User: The target is Williams-Beuren syndrome chromosomal region 27 protein from Pectinidae: MYVVVQITQKYNDVIEEGYTAHLTTAGVIGDVFPDGRETKEILDIAAGTGLVADELKKMGFRLIDALEPSKGMLELAVKKYRNVFNQGLSKDPLPFPSDKYDAITICGWHGSAGPLADSLSEMTRVVKPGGYICIVTRMHYVQNLDDYKETFLPECIKLEADGKWKQLEFKGFMGYPFNNEGVKMVFRVC

The starting design is a 65-residue minibinder: MLMIIDIDELVREVREGMDANVMMEYLDSYIDYLENSPDANSKETKEAIANAKRALKKLEELYAE

Modelled complex:
């Protein structure tokens, strides 16, 4: 027997009760910047409609930029950000100078690992030495999917071996629907 | 309870403000849940999986626009 889903109600239920990745992501940023938040420059990659920015602003962060490939989602989120950039991740350079940001957030990454892996070196370039990169996604992707094991994880290891960053945290959390586990991955740029 | 997604409604809601990333992660989690359920091989569950996969693919296409 089927139930035809009321899409708006299901989305609201998920946001209110089941999906906490944006809270976890903002929490990491709050933990690493306990003071001086209004001066910290944050880049929210794959920003979507700006759920992470909503939480960061409640915590006192003000200088938040967005990188988001979907023009439609970016138009919905534009008022939440200082600057918005309609661009995705790829092998192409990020449109930012070196050492611009105190932190990068990537929350709720969906899709193949390749574009993410291809961009990690550029993320270490645009984040200041001593700054942070926080990546939050499903634990399932990182533990079980071949493209993550074959591209993303090796690139993370290579960047650490090359002295570009250091992994500070790899920790599961409960906050995905159907009792799925998320993972927060926190790196400090060197 | 098996859920069937009205894909045309989903696309409209995303175009009007629903966060596509949240819904793509929800659908991916739902597919995984159904595929690992005791009833995964039933006709109804296979149909729900196929519908959810089509909805997910549609959102991925829309997001790439």

How does it sit on the target?

Advisor: The structures and mutation effects described here are all computed, not measured. The binder's opening loop pairs backbone to backbone with target Val3 and Val5, and its first helix lies against target Ile7. The second helix runs past target Tyr11, His110, Arg138 and Phe178. The third reaches from target Tyr2 to the patch around Glu68. Each variant is made from the best design so far, called the parent, and compared with it.

User: True or false: Glu16Lys would favor binding.

Advisor: False; predicted binding is about the same. In the binder's first helix, both glutamate and lysine only graze target Leu76, which may be why reversing the charge matters so little. The starting design remains the parent.

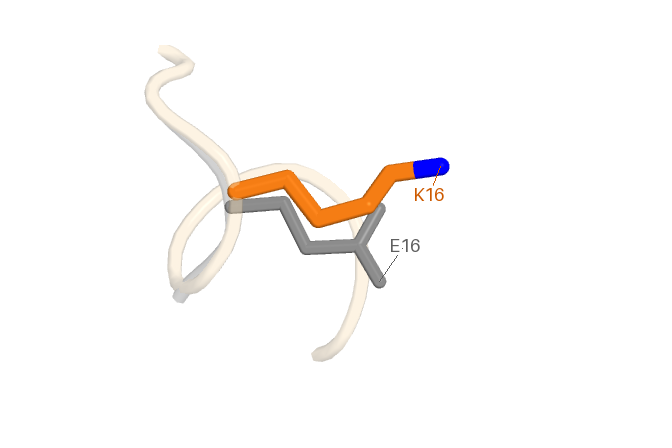
Glu16Lys, with the old side chain gray and the new one orange; target residues, blue in the close-ups, are too distant to appear here. Throughout, dashed lines are the polar contacts of just the one model drawn; a bond that most other predictions lack is treated as absent in the text.

User: Up, down or flat: how do Asn21Leu and Leu62Val together affect binding?

Advisor: Up, in the prediction. In the second helix, Asn21 lightly brushes target Ala46, Gly48, Glu68, Met73 and Gly108, while leucine brushes Ala46, Ala47, Gly48 and Glu68. Binder Glu25 also trades its hydrogen bond with target Tyr176 for bonds with His110 and Tyr141. Position 62, in the third helix, makes no lasting contact either way. A nonpolar side chain may suit the alanine and glycine patch, but neither mutation can be credited alone. Both carry forward.

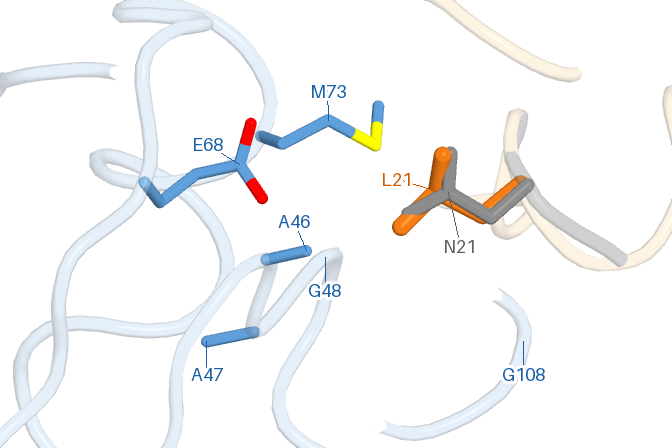
Asn21Leu among target Ala46, Ala47, Gly48, Glu68, Met73 and Gly108.

User: Is Asp19Gly with Asp32Leu an improvement over the parent?

Advisor: No, it's predicted to be a large step backward. Asp19, in the loop before the second helix, hydrogen-bonds to target Tyr11 and Thr49, which glycine hardly reaches. Within that helix, Leu32 gives up a salt bridge to target Arg138 and rests on His140 instead. Either polar loss could be costly, as could a floppier loop. Neither mutation is kept.

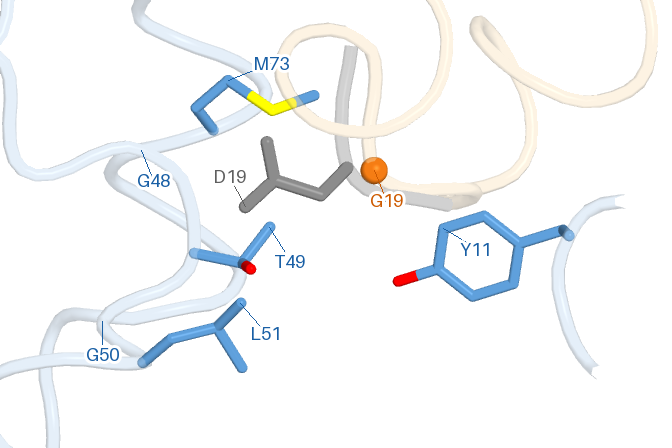
Asp19Gly near target Tyr11, Thr49 and their neighbors.

User: Suppose Tyr26Phe were introduced. What would happen to binding?

Advisor: Little change is predicted. Either ring on the second helix sits against target Lys10, Val14, Pro177 and Phe178, so the hydroxyl appears dispensable. The parent keeps tyrosine.

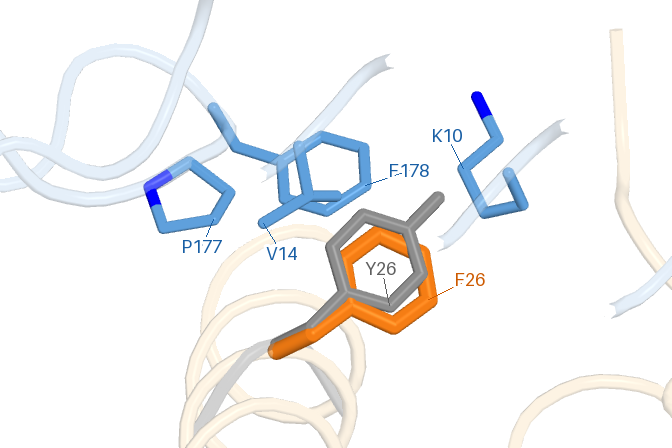
Tyr26Phe with target Lys10, Val14, Pro177 and Phe178.

User: True or false: Leu56Ile with Glu60Trp would favor binding.

Advisor: False; modelled binding is essentially unaffected. Both lie in the third helix, where position 56 skims target His110 before and after. Trp60 loses glutamate's hydrogen bond to that histidine but lies against it and target Gly111, perhaps an even trade. The parent stands.

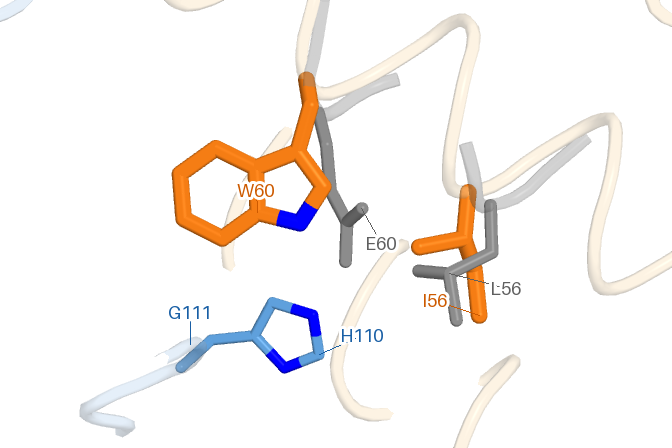
Glu60Trp and Leu56Ile beside target His110 and Gly111.

User: Up, down or flat for Ser29Ala?

Advisor: Flat, by prediction. Ser29, in the second helix, rests on target Pro177, whereas alanine makes only glancing contact with Arg138, Pro177, Phe178 and Asn180. Binder Glu25 shifts from target His110 and Tyr141 toward Gly108 and Tyr176, with no evident net benefit. The parent is unchanged.

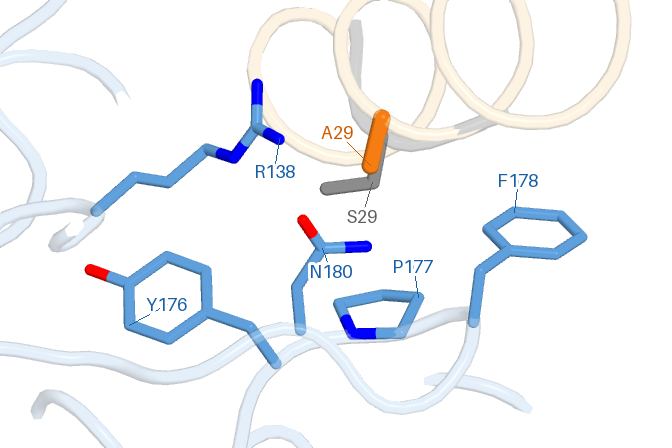
Ser29Ala near target Arg138, Tyr176, Pro177, Phe178 and Asn180.

User: Is Lys43Val an improvement?

Advisor: No, predicted binding is on par. Both side chains at this third-helix position just brush target Tyr2, so there seems little to gain or lose. Lysine stays.

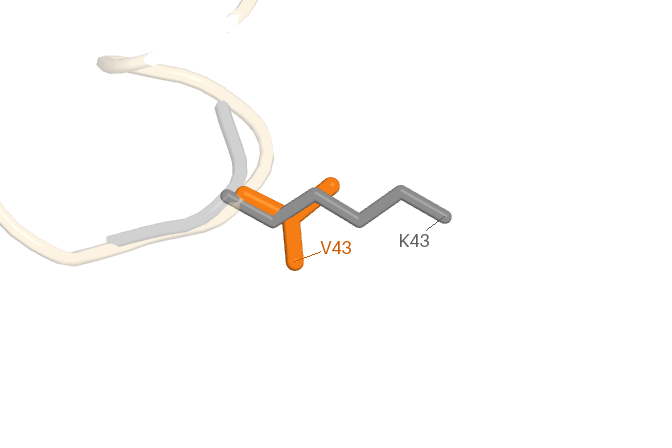
Lys43Val, with no target residue near enough to draw.

User: Suppose the binder carried Asp28Ile. What would happen?

Advisor: Binding is expected to improve. Asp28, in the second helix, forms a salt bridge with target Arg138 and a hydrogen bond with Tyr141. Isoleucine instead nestles against target His110 and Arg138. The arginine also loses its bridge to binder Asp32, but finds new partners in binder Glu25 and Ser29. A compact nonpolar side chain plausibly fits here while its neighbors satisfy the charge. This variant becomes the parent.

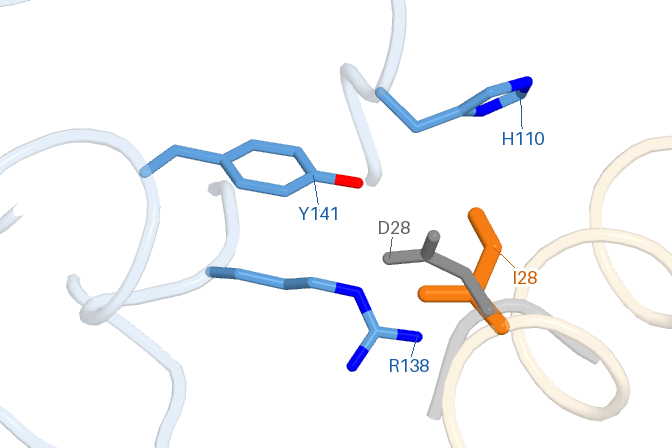
Asp28Ile with target His110, Arg138 and Tyr141.

User: True or false: on this parent, Ser29Ala would favor binding.

Advisor: True, according to the prediction. Here serine hydrogen-bonds to target Arg138 and the Pro177 backbone, and touches Pro177 and Phe178. Alanine keeps only the Phe178 contact, but binder Asp32 regains its salt bridge to target Arg138, and binder Glu25 moves from that arginine back to target Tyr141. Removing the hydroxyl may free the arginine for a better pairing. The same mutation is neutral beside Asp28, so context matters. Ala29 carries forward.

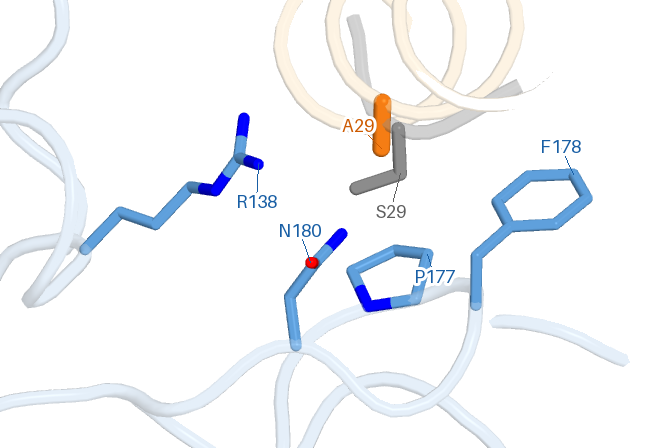
Ser29Ala with target Arg138, Pro177, Phe178 and Asn180.

User: Up, down or flat: what does Met24Leu do?

Advisor: Down, as modelled. Both side chains lean on target His110 from the second helix, so the contacts don't explain the drop. Flexible, unbranched methionine may simply fit better, and it stays.

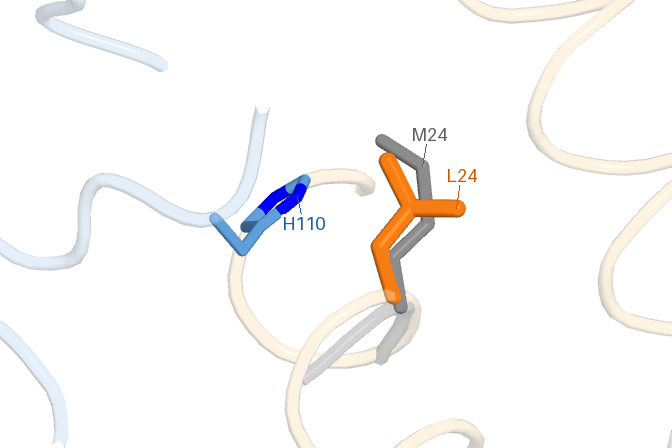
Met24Leu next to target His110.

User: Is Met18Asp with Glu25Tyr an improvement?

Advisor: No, predicted binding is far weaker. In the parent, loop residue Met18 covers target Ile7 and Tyr11, while Glu25 in the second helix hydrogen-bonds to target His110 and Tyr141. The variant cannot be placed reliably, so its contacts are unknown. A charge on a nonpolar patch or a bulky ring in a polar network could each be responsible. Both are dropped.

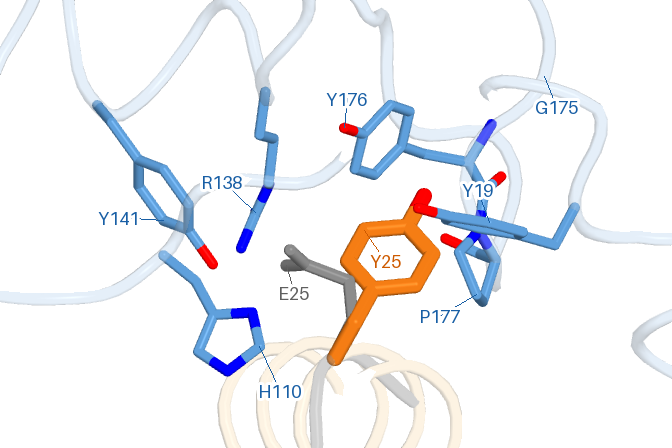
Glu25Tyr, laid onto the parent's pose, with target residues including His110, Arg138, Tyr141 and Tyr176.

User: Suppose Tyr26Phe were made in the current parent. What then?

Advisor: Again, hardly any change is predicted. Phenylalanine keeps target Lys10, Val14 and Phe178, though it loses the Pro177 contact. The ring still seems to matter more than the hydroxyl. The parent stays as it is.

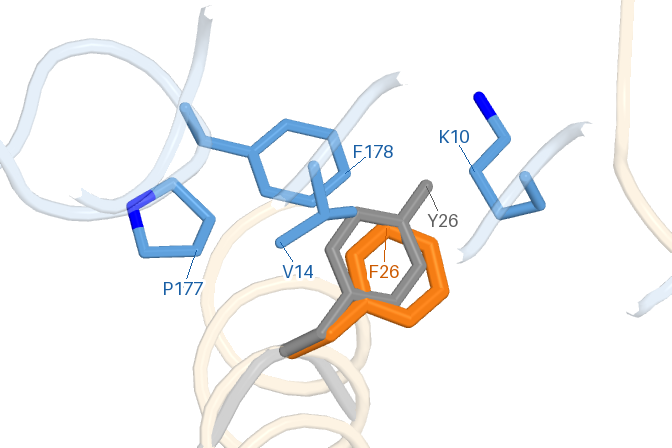
Tyr26Phe amid target Lys10, Val14, Pro177 and Phe178.

User: True or false: Ile28Tyr would favor binding.

Advisor: False; it is predicted to disfavor binding. Tyrosine touches target His110 as isoleucine does, but binder Glu25 no longer packs against that histidine. The larger ring may disturb the local fit. Isoleucine is retained.

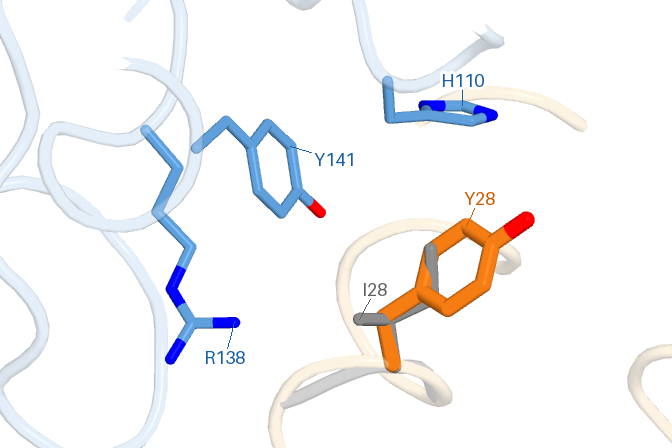
Ile28Tyr beside target His110, Arg138 and Tyr141.

User: Up, down or flat for Tyr33Leu?

Advisor: Sharply down, in the prediction. Tyr33, late in the second helix, lies against target Phe178, while leucine finds no stable contact. Binder Glu25 also loses its hold on target Tyr141 and its packing with His110. The aromatic ring's reach appears important, and tyrosine stays.

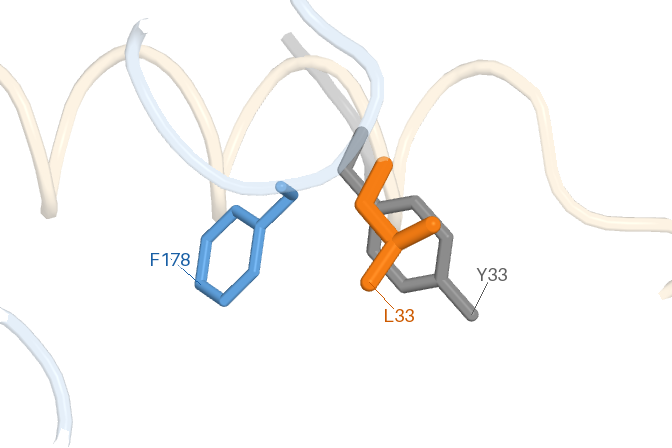
Tyr33Leu with target Phe178.

User: Is Ile28Phe an improvement over the parent?

Advisor: No, it's a large predicted setback. Phenylalanine leaves isoleucine's partner, target His110, for Arg138, His140 and Tyr141. Together with the tyrosine result, this suggests that aromatic rings fit the site poorly, even when they reach more of the target. The parent keeps Ile28.

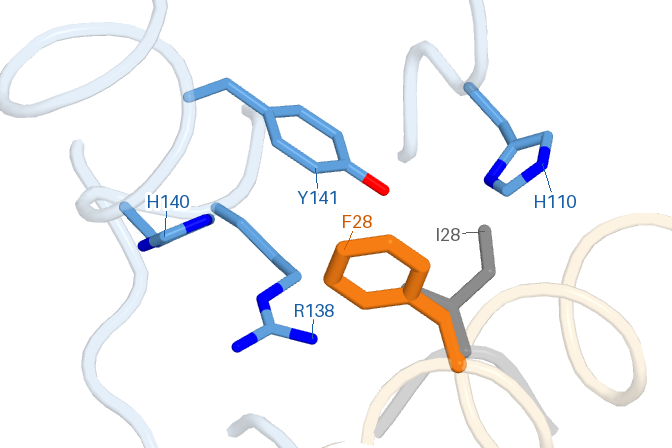
Ile28Phe among target His110, Arg138, His140 and Tyr141.

User: Suppose Leu21Ile were introduced. How would binding respond?

Advisor: It is expected to weaken greatly. In this parent Leu21 rests on target His110, whereas isoleucine meets Gly48. The two are the same size, so branching closer to the backbone probably puts the bulk in a less useful place. Leucine stays.

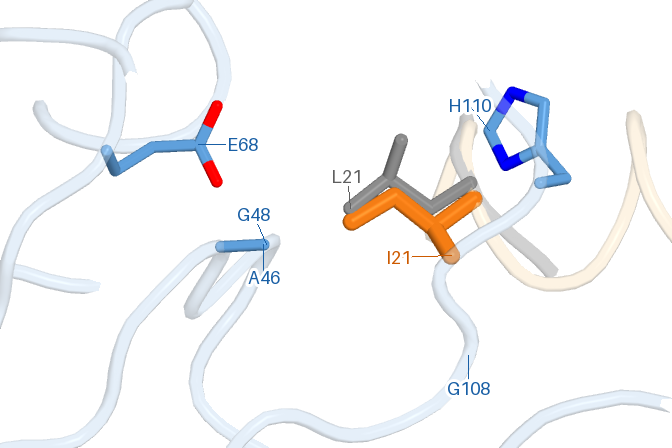
Leu21Ile near target Ala46, Gly48, Glu68, Gly108 and His110.

User: True or false: Tyr63Trp with Glu65Met would favor binding.

Advisor: False; the pair strongly disfavors modelled binding. At the end of the third helix, Trp63 keeps tyrosine's hydrogen bond to target Glu68 and its contacts with Pro69, Ser70 and Met73. It loses the packing against Glu68 and a backbone hydrogen bond to Ser70. The binder's last residue only grazes target Lys71 either way, making position 63 the likelier cause, though it isn't tested alone. Neither is kept.

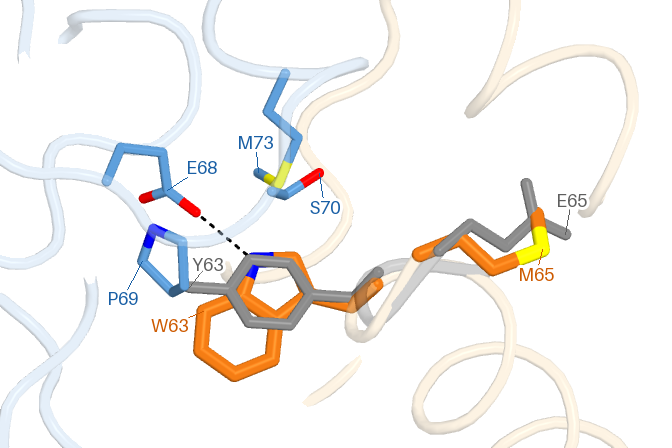
Tyr63Trp and Glu65Met with target Glu68, Pro69, Ser70 and Met73.

User: Up, down or flat: how does Leu21Ala affect binding?

Advisor: Down, as computed. Alanine scarcely reaches target His110, where leucine rests, and binder Glu25 also loses its packing there. Like isoleucine, alanine seems unable to replace leucine's contact, although too little bulk may cost less than misplaced bulk. The parent is retained.

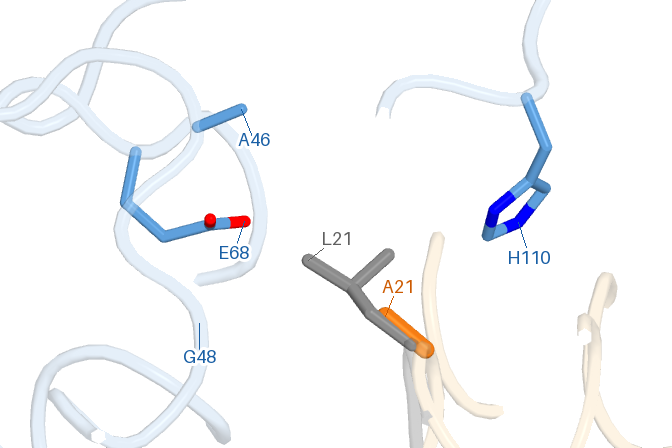
Leu21Ala near target Ala46, Gly48, Glu68 and His110.

User: Which design is best overall?

Advisor: The one carrying Asn21Leu, Asp28Ile, Ser29Ala and Leu62Val. It is predicted to bind far better than the starting design, with a confidently modelled interface.

Its sequence is: MLMIIDIDELVREVREGMDALVMMEYLIAYIDYLENSPDANSKETKEAIANAKRALKKLEEVYAE

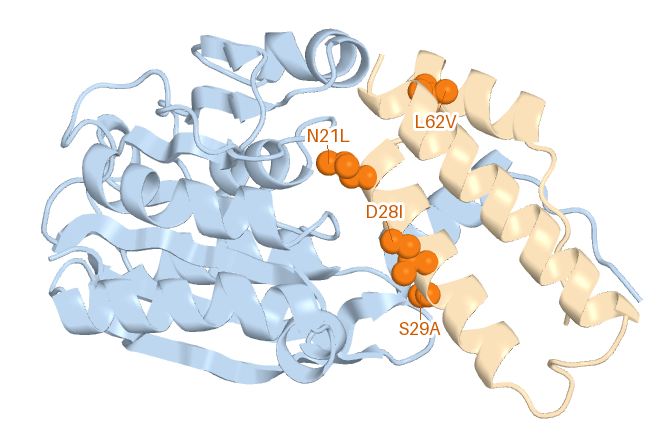
The whole final complex, with the target pale blue, the binder pale orange and side chains that differ from the start as orange spheres.

User: What does this target want from a binder?

Advisor: The predictions favor a second helix that meets target His110 with nonpolar side chains of particular shapes: Leu21, Met24 and Ile28. Beside Ile28 they favor a small Ala29, with binder Glu25 hydrogen-bonding to target His110 and Tyr141, and binder Asp32 pairing with target Arg138. Target Phe178 appears to want aromatic partners, namely binder Tyr33 and either tyrosine or phenylalanine at position 26.

The favored design also keeps Met18 against target Ile7 and Tyr11, Asp19 bonded to target Thr49, and Tyr63 by target Glu68, though the evidence for these comes from paired mutations. The opening loop's backbone pairing persists but is untested. Changes at binder positions 16, 43, 56 and 60 make little predicted difference.

The predictions argue against aromatic rings at binder position 28, isoleucine or alanine at 21, and leucine at 24 or 33. At these sites, being nonpolar seems insufficient unless the side chain also has a suitable reach and branching.